Side-chain choices in a nanobody against orotidine 5'-phosphate decarboxylase

A protein surface that mixes hydrophobic and charged groups poses a chemical problem: covering the hydrophobic groups is favorable, but taking water away from the charges is costly unless they find new partners. This site on a gammaproteobacterial protein of the orotidine 5'-phosphate decarboxylase / HUMPS family is such a surface, and the binder is a 126-residue nanobody. All structures and binding effects described here are computed, and would need to be confirmed by experiment.

Target sequence: MSRPLLQLALDHSSLEAAQRDVTQLKDSVDIVEAGTILCLNEGLGAVKALREQCPDKIIVADWKVADAGETLAQQAFGAGANWMTIICAAPLATVEKGRAMAQRCGGEIRIELFG

Starting nanobody: QVQLVESGGGLVQPGGSLRLSCAASGFTFDSSSSYNMGWFRQAPGQGLEAVAAITYDGSETYYADSVKGRFTISRDNSKNTLYLQMNSLRAEDTAVYYCAAELHLRFSVVVGVEYWGQGTLVTVSS

Here is the predicted structure of the unmutated complex.
Amino acid sequence: MSRPLLQLALDHSSLEAAQRDVTQLKDSVDIVEAGTILCLNEGLGAVKALREQCPDKIIVADWKVADAGETLAQQAFGAGANWMTIICAAPLATVEKGRAMAQRCGGEIRIELFG
Amino acid sequence: QVQLVESGGGLVQPGGSLRLSCAASGFTFDSSSSYNMGWFRQAPGQGLEAVAAITYDGSETYYADSVKGRFTISRDNSKNTLYLQMNSLRAEDTAVYYCAAELHLRFSVVVGVEYWGQGTLVTVSS
């Protein structure tokens, strides 16, 4: 059986604090998640910076998308995320459009049941 | 690996009831109590719609507006089984219903739904 993947969840309020933790821990994890709090405080730049710092890791944009799935997916994957989260309560069209954009970009939508 | 198997689908008249079950198995270091669980459905020609969800400990539930008051999600962690009680069924509830599991751990894990069942067909027709 394959081992479970390990994720570093970055729920910091500043990119500087998040990147300090990434420097110490990235070699111990498979996935780096730009958390909801981090991205609300630092915007798309958090995803870009984490991709630059971790070129070989899976990057998650934990945006818990509820609307505008196509646009947000395009932005997340364009900034270097491999995965973007959509909350399961989002309208069906949001999920469908997000998944269509993920297919075009080579990314993946992860559906969250609870935030 | 978690495996999810749905049952309880079938043909029912409008206004009728059905109870869906989802048996979970195949754990490596978690029980079904470590998973948030949900039901999704897909009607012909439609995308996948979230119907209901329940947290790993049962403390919180979610229902789509289209099913509130008619459907009840529940879980029995001692049996590793998720349920969906569907009452007052309507033609628009016709769909394949899927069980879903999202890992809930206290340390770093893959985010979002990881496991899906194969589906059980519910047909509501007179």
């Amino acid at each position: 059986m394959s081992r479970p993947l390990l994720q570093l969840a970055l729920d910091h309020s500043s990119l500087e604090a998040a990147q300090r933790d990434v420097t110490q821990l990235k070699d111990s994890v498979d996935i780096v998640e730009a958390g909801t709090i981090l991205c609300l405080n630092e915007g798309l730049g958090a995803v870009k910076a984490l991709r630059e710092q971790c070129p070989d890791k899976i990057i998650v944009a934990d945006w818990k998308v509820a609307d505008a799935g196509e646009t947000l997916a395009q932005q997340a994957f364009g900034a270097g995320a491999n995965w973007m989260t959509i909350i399961c309560a989002a309208p069906l069209a949001t999920v469908e459009k997000g998944r269509a954009m993920a297919q075009r970009c080579g990314g993946e939508i992860r559906i969250e049941l609870f935030g | 690996q978690v495996q999810l198997v749905e049952s309880g689908g079938g043909l029912v008249q409008p206004g009728g009831s059905l109870r869906l079950s989802c048996a979970a198995s195949g754990f490596t270091f978690d029980s079904s109590s470590s998973y948030n669980m949900g039901w999704f459905r897909q009607a012909p020609g439609q995308g996948l719609e979230a119907v209901a969800a329940i947290t790993y400990d049962g403390s919180e539930t979610y229902y789509a507006d289209s099913v509130k008051g008619r459907f009840t999600i529940s879980r029995d962690n001692s049996k590793n089984t998720l349920y969906l009680q569907m009452n007052s069924l309507r033609a628009e509830d016709t769909a394949v219903y899927y069980c879903a599991a999202e890992l809930h751990l206290r340390f770093s894990v893959v985010v979002g739904v990881e496991y899906w069942g194969q589906g059980t067909l519910v047909t509501v027709s007179s």

Numbering runs sequentially along each chain, without an antibody scheme. Target residues are always labelled as such, and all others belong to the nanobody.

In the starting design, Asn36 of CDR1 and Ala53, Thr55 and Glu60 of CDR2 gather around target Phe114. Phe40, Ala50 and Tyr62 meet target Cys88. CDR3 lies against the target's strands, where Val113 forms a backbone hydrogen bond with target Ile111. Each variant is made from the best design so far and compared with it.

Leu105→Arg + Val111→Pro, both in CDR3, is predicted to strengthen binding. Leu105 has no steady partner, whereas arginine forms salt bridges with target Glu33, Asp62 and Glu112, although it also comes near the positive target Lys64. Proline keeps valine's backbone hydrogen bond to target Arg110 and its packing on target Thr85, while trading target Val60 and Glu112 for target Trp83. Charge pairing, a stiffer loop or both may account for the gain. Both substitutions are carried forward.

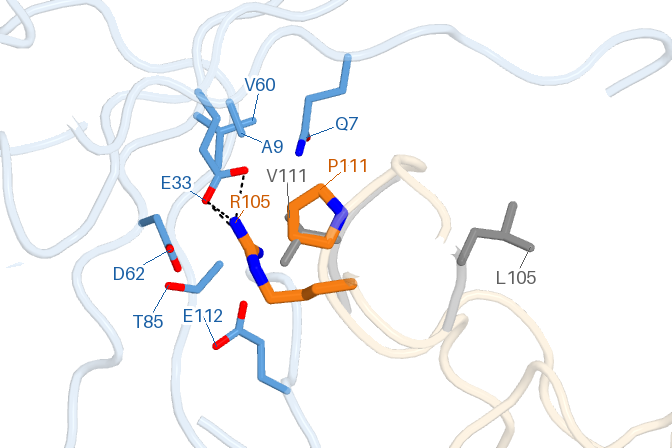
Leu105→Arg + Val111→Pro near target Glu33, Asp62, Thr85 and Glu112, with old side chains gray, new ones orange and target residues blue. In every panel, a dashed line is a polar contact in that particular model; the discussion ignores those that don't recur across predictions.

With Glu102→Arg + Gly112→Ile, computed binding goes down sharply. Glu102 in CDR3 lies against target Glu112 and Leu113 and hydrogen-bonds to the latter's backbone, while Gly112 only grazes target residues 110 to 112. The variant has no reliable bound structure, so any explanation is an inference: the arginine side chain cannot accept a hydrogen bond as glutamate does, and isoleucine may crowd the target strand.

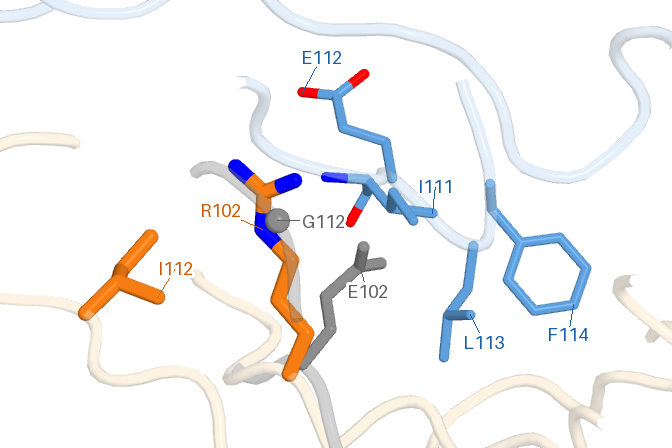
Glu102→Arg + Gly112→Ile, overlaid on the earlier design's pose beside target Ile111, Glu112, Leu113 and Phe114.

Asn36→Val + Ala53→Ile is computed to be highly unfavorable. Both original residues touch target Phe114, and the new ones cannot be placed with confidence. Hydrophobic side chains generally suit an aromatic neighbor, but these two branch close to the backbone and may not fit around the ring.

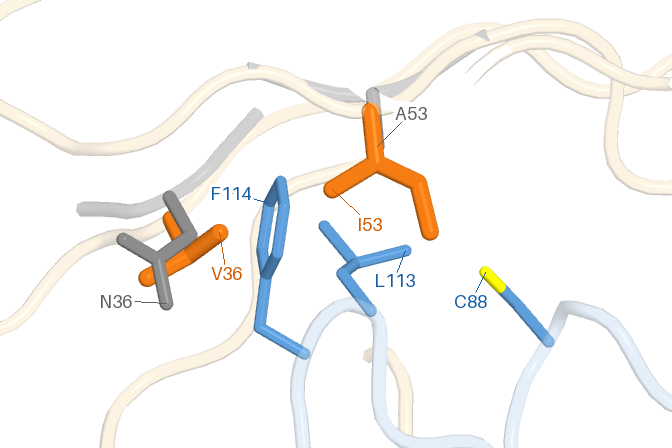
Asn36→Val + Ala53→Ile, overlaid on the earlier design's pose near target Cys88, Leu113 and Phe114.

The CDR3 pair Val110→Asp + Val113→Leu is predicted to weaken binding greatly. Val110 rests on target Ile31 and Trp83, and Val113 combines backbone hydrogen bonds with packing against target Leu113. No dependable complex emerges for the variant. Burying a carboxylate against nonpolar groups is a likely cost, though leucine could also disturb the backbone pairing.

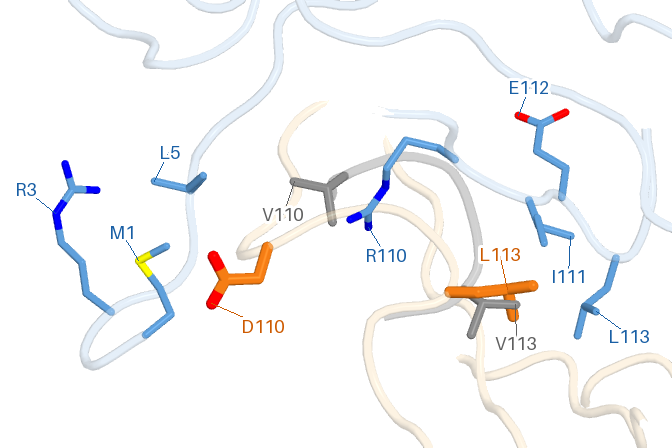
Val110→Asp + Val113→Leu, overlaid on the earlier design's pose near target Leu5, Arg110, Ile111 and Leu113.

Glu102→Arg + Gly112→Trp sends computed binding far down, and the bound arrangement is uncertain. The glutamate that bonds to the backbone of target Leu113 is again removed, this time with a large ring replacing the glycine beside the target strand. Because both variants with Arg102 also alter Gly112, the two effects cannot be separated.

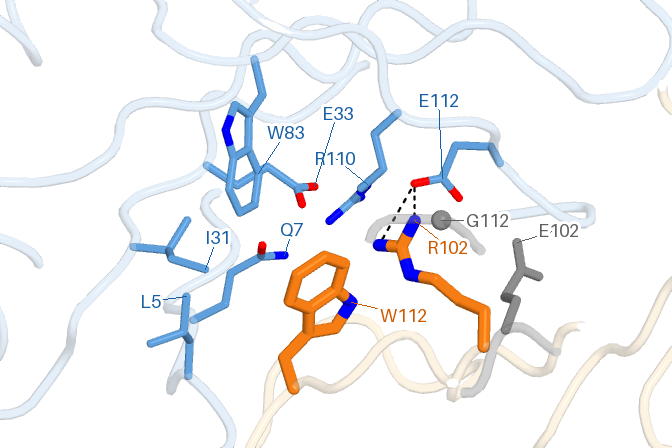
Glu102→Arg + Gly112→Trp, with target Gln7, Glu33, Trp83, Arg110 and Glu112.

For Tyr62→His + Val110→Met, the computed effect is strongly unfavorable. Tyr62 in CDR2 covers target Cys88 and Ala89, and Val110 sits against target Ile31 and Trp83. The new contacts are unresolved, but the smaller, more polar histidine may cover its patch poorly, and methionine may be too long for valine's place.

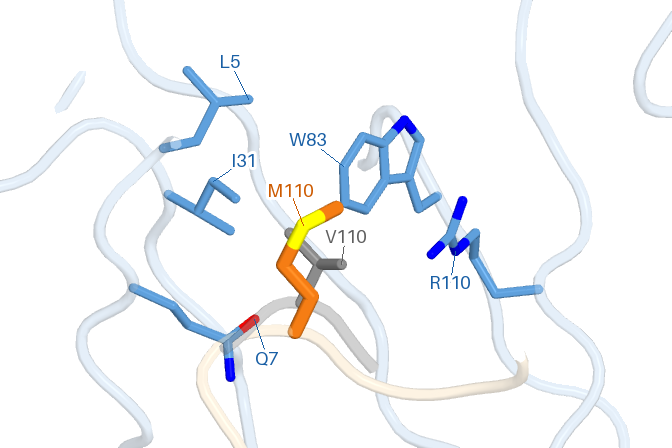
Val110→Met among target Leu5, Gln7, Ile31, Trp83 and Arg110.

Ile54→Ala + Arg105→Lys + Gly112→Lys is predicted to weaken binding severely, and gives no well-defined complex. Ile54 in CDR2 hardly reaches target Phe114, so trimming it may matter more to the nanobody's own packing. Lys105 retains the charge that arginine offers the target's acidic cluster, while Lys112 adds a long side chain next to the target strand. The loss cannot be assigned to any one of them.

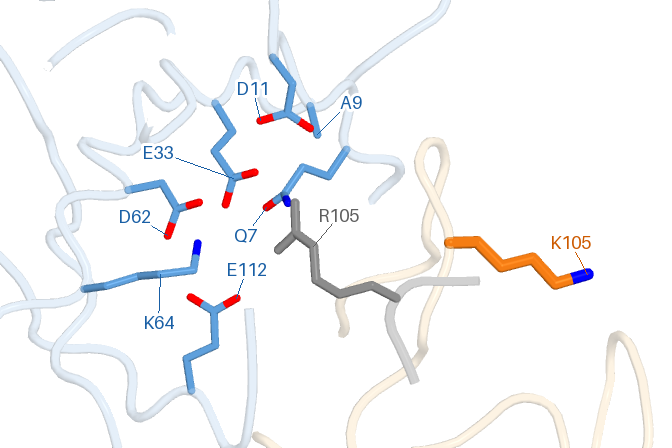
Arg105→Lys near target Glu33, Asp62, Lys64 and Glu112.

With Asp30→Tyr + Ser32→Tyr + Ile54→Val, computed binding goes up. Neither CDR1 position has a steady target contact before or after, and residue 54 still only brushes target Phe114, so direct contacts do not explain the result. Elsewhere, Phe29 gains packing on target Arg3 and Pro4, Ala53 reaches target Leu113, and Val110 leaves target Ile31. The benefit may come indirectly, from how the loops settle. This variant becomes the best design so far.

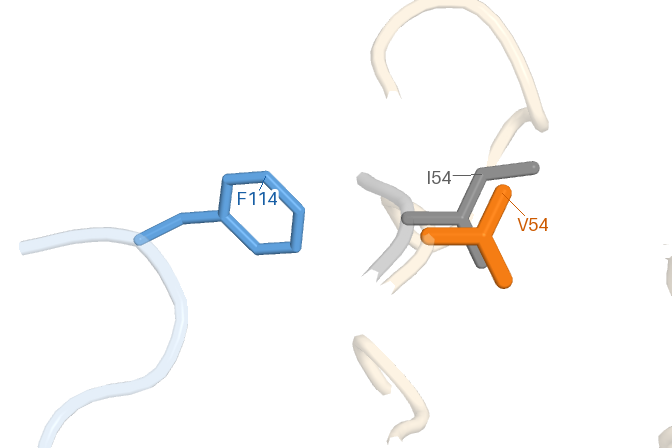
Ile54→Val beside target Phe114.

Asn36→Phe + Tyr62→Phe + Glu102→Met is computed to be very unfavorable. Asn36 and Tyr62 both touch target Phe114 at this stage, and Glu102 hydrogen-bonds to the backbone of target Leu113 and Phe114. Each substitution removes a polar group, and the variant finds no convincing position on the target. Loss of the glutamate's hydrogen bonds or crowding at position 36 could be responsible.

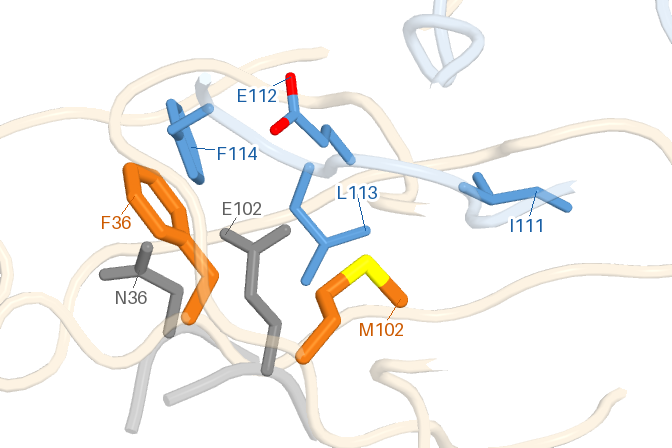
Asn36→Phe + Glu102→Met, overlaid on the earlier design's pose beside target Glu112, Leu113 and Phe114.

Phe29→Tyr + Val54→Ile leaves computed binding essentially unchanged. Tyrosine keeps the contacts with target Arg3 and Pro4 and extends to target Met1 and Ser2, while residue 54 stays at the margin of target Phe114. Chain ends are often mobile, which may make the added contacts worth little. Phe29 and Val54 are retained.

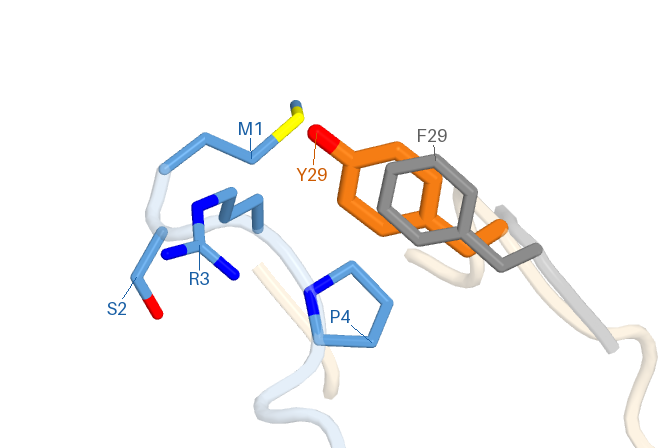
Phe29→Tyr with target Met1, Ser2, Arg3 and Pro4.

Arg105→Lys + Val109→Gly is predicted to strengthen binding greatly. The salt bridges to target Glu33, Asp62 and Glu112 give way to a hydrogen bond from lysine to the backbone of target Gly115, and the close approach to target Lys64 disappears. Residue 109 only skims target Gln7 in either form, but its neighbors gain contacts. Val110 now meets target Gln7 and makes a backbone hydrogen bond to target Arg110, and Pro111 reaches target Glu33.

Glycine permits backbone angles that valine does not, so it may let CDR3 seat more closely, although its share of the gain is not isolated. Lys105 has now appeared in both a losing and a winning variant, which shows how much the accompanying substitutions matter. Lys105 and Gly109 are carried forward.

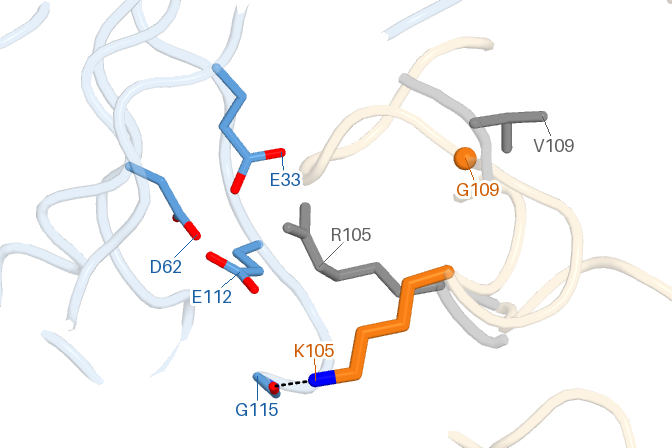
Arg105→Lys + Val109→Gly, with target Glu33, Asp62, Glu112 and Gly115.

Thr28→Pro + Glu60→Lys + Gly112→Ser brings computed binding down steeply. Proline in CDR1 adds a contact with target Met1, and lysine lies against target Phe114 as glutamate does. Gly112 by now has a backbone hydrogen bond to target Arg110, and serine both bonds to and packs against that residue. However, Glu102 loses its bond to target Phe114, and Val110 loses its hold on target Trp83 and Arg110. New contacts from Gly47 to target Glu96 and from Val113 to target Ile111 apparently do not compensate. Even a small side chain at 112 may displace CDR3, though the charge reversal at 60 could also contribute.

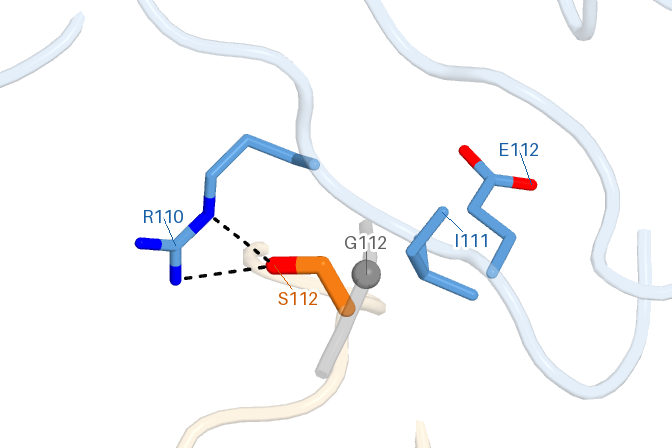
Gly112→Ser beside target Arg110, Ile111 and Glu112.

Phe29→Ile + Glu102→Leu is predicted to weaken binding by a wide margin, with no trustworthy bound structure. Isoleucine removes the ring that rests on target Arg3 and Pro4. Leucine is close to glutamate in size, but its side chain cannot hydrogen-bond to the backbone of target Leu113 and Phe114. A need for a good acceptor here would fit the arginine and methionine variants too.

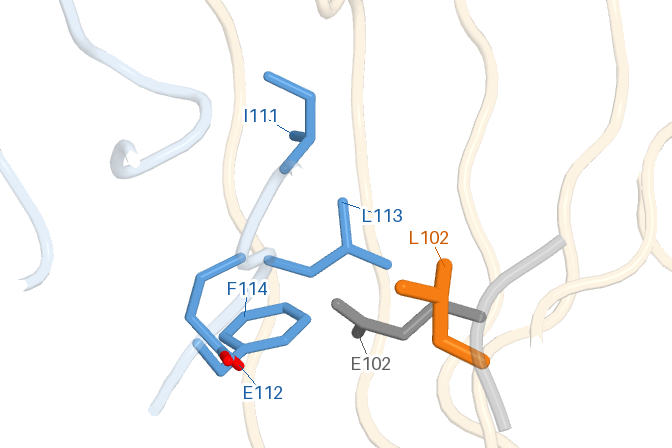
Glu102→Leu near target Ile111, Glu112, Leu113 and Phe114.

The computed effect of Ala53→Trp + Gly112→Trp is heavily unfavorable. Alanine fits against target Leu113 and Phe114, and glycine lies close enough to bond to target Arg110. The variant's contacts cannot be established, but an indole ring in either place plausibly holds the two proteins apart.

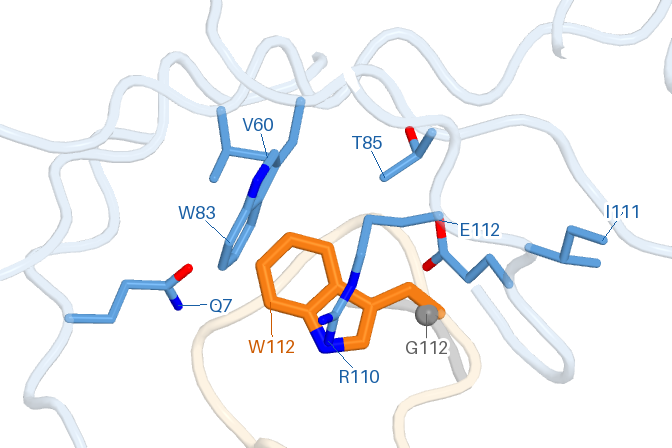
Gly112→Trp, overlaid on the earlier design's pose among target Trp83, Thr85, Arg110 and Glu112.

With Glu60→Arg + Gly112→Arg, computed binding goes down markedly. Arg60 maintains contact with target Phe114, Arg112 forms a salt bridge with target Glu112, and Gly47 gains a bond to target Glu96. Yet glycine's backbone bond to target Arg110 is gone, as are the links from Glu102 to target Phe114 and from Val110 to target Trp83 and Arg110. The resemblance to the Ser112 variant suggests that a new salt bridge does not repay a disturbed loop, although both variants also make residue 60 positive.

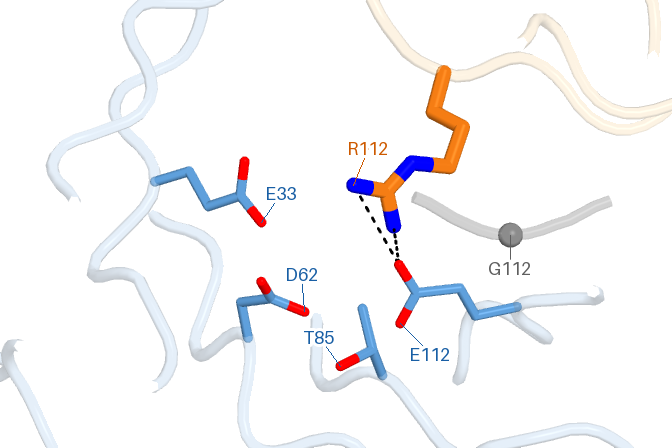
Gly112→Arg near target Glu33, Asp62, Thr85 and Glu112, with the earlier nanobody overlaid on the new pose.

The best design overall is the Arg105→Lys + Val109→Gly variant, which differs from the start by Asp30→Tyr + Ser32→Tyr + Ile54→Val + Leu105→Lys + Val109→Gly + Val111→Pro. It is predicted to bind far more strongly than the starting nanobody, and its modelled interface is well defined.

Final nanobody: QVQLVESGGGLVQPGGSLRLSCAASGFTFYSYSSYNMGWFRQAPGQGLEAVAAVTYDGSETYYADSVKGRFTISRDNSKNTLYLQMNSLRAEDTAVYYCAAELHKRFSGVPGVEYWGQGTLVTVSS

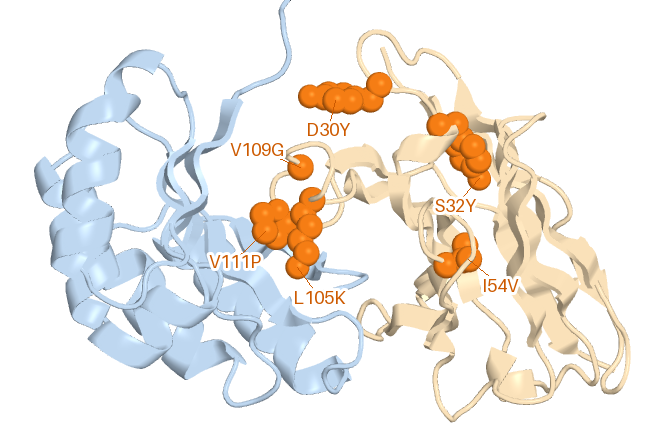
The whole final complex, with the target pale blue, the nanobody pale orange and the side chains that differ from the start as orange spheres.

The predictions favor a binder whose CDR3 backbone lies close along the target strand, with residues 110 to 112 hydrogen-bonded to target Arg110 and Val113 paired with target Ile111. They favor a compact hydrophobic residue at 110 against target Trp83, proline at 111 and glycine at 112, along with lysine at 105 combined with glycine at 109. Position 102 appears to need an acceptor such as glutamate for the backbone of target Leu113 and Phe114. Around target Phe114 the preferred design keeps the small Asn36 and Ala53, while aromatic residues cover target Cys88 (Phe40 and Tyr62) and target Pro4 (Phe29 and Tyr30).

The predictions disfavor variants that add a side chain at 112, remove the carboxylate at 102, put branched or bulky residues at 36 and 53, place a charged or long residue at 110, or make residue 60 positive. Because every substitution comes with at least one other, these preferences are inferences from the series as a whole.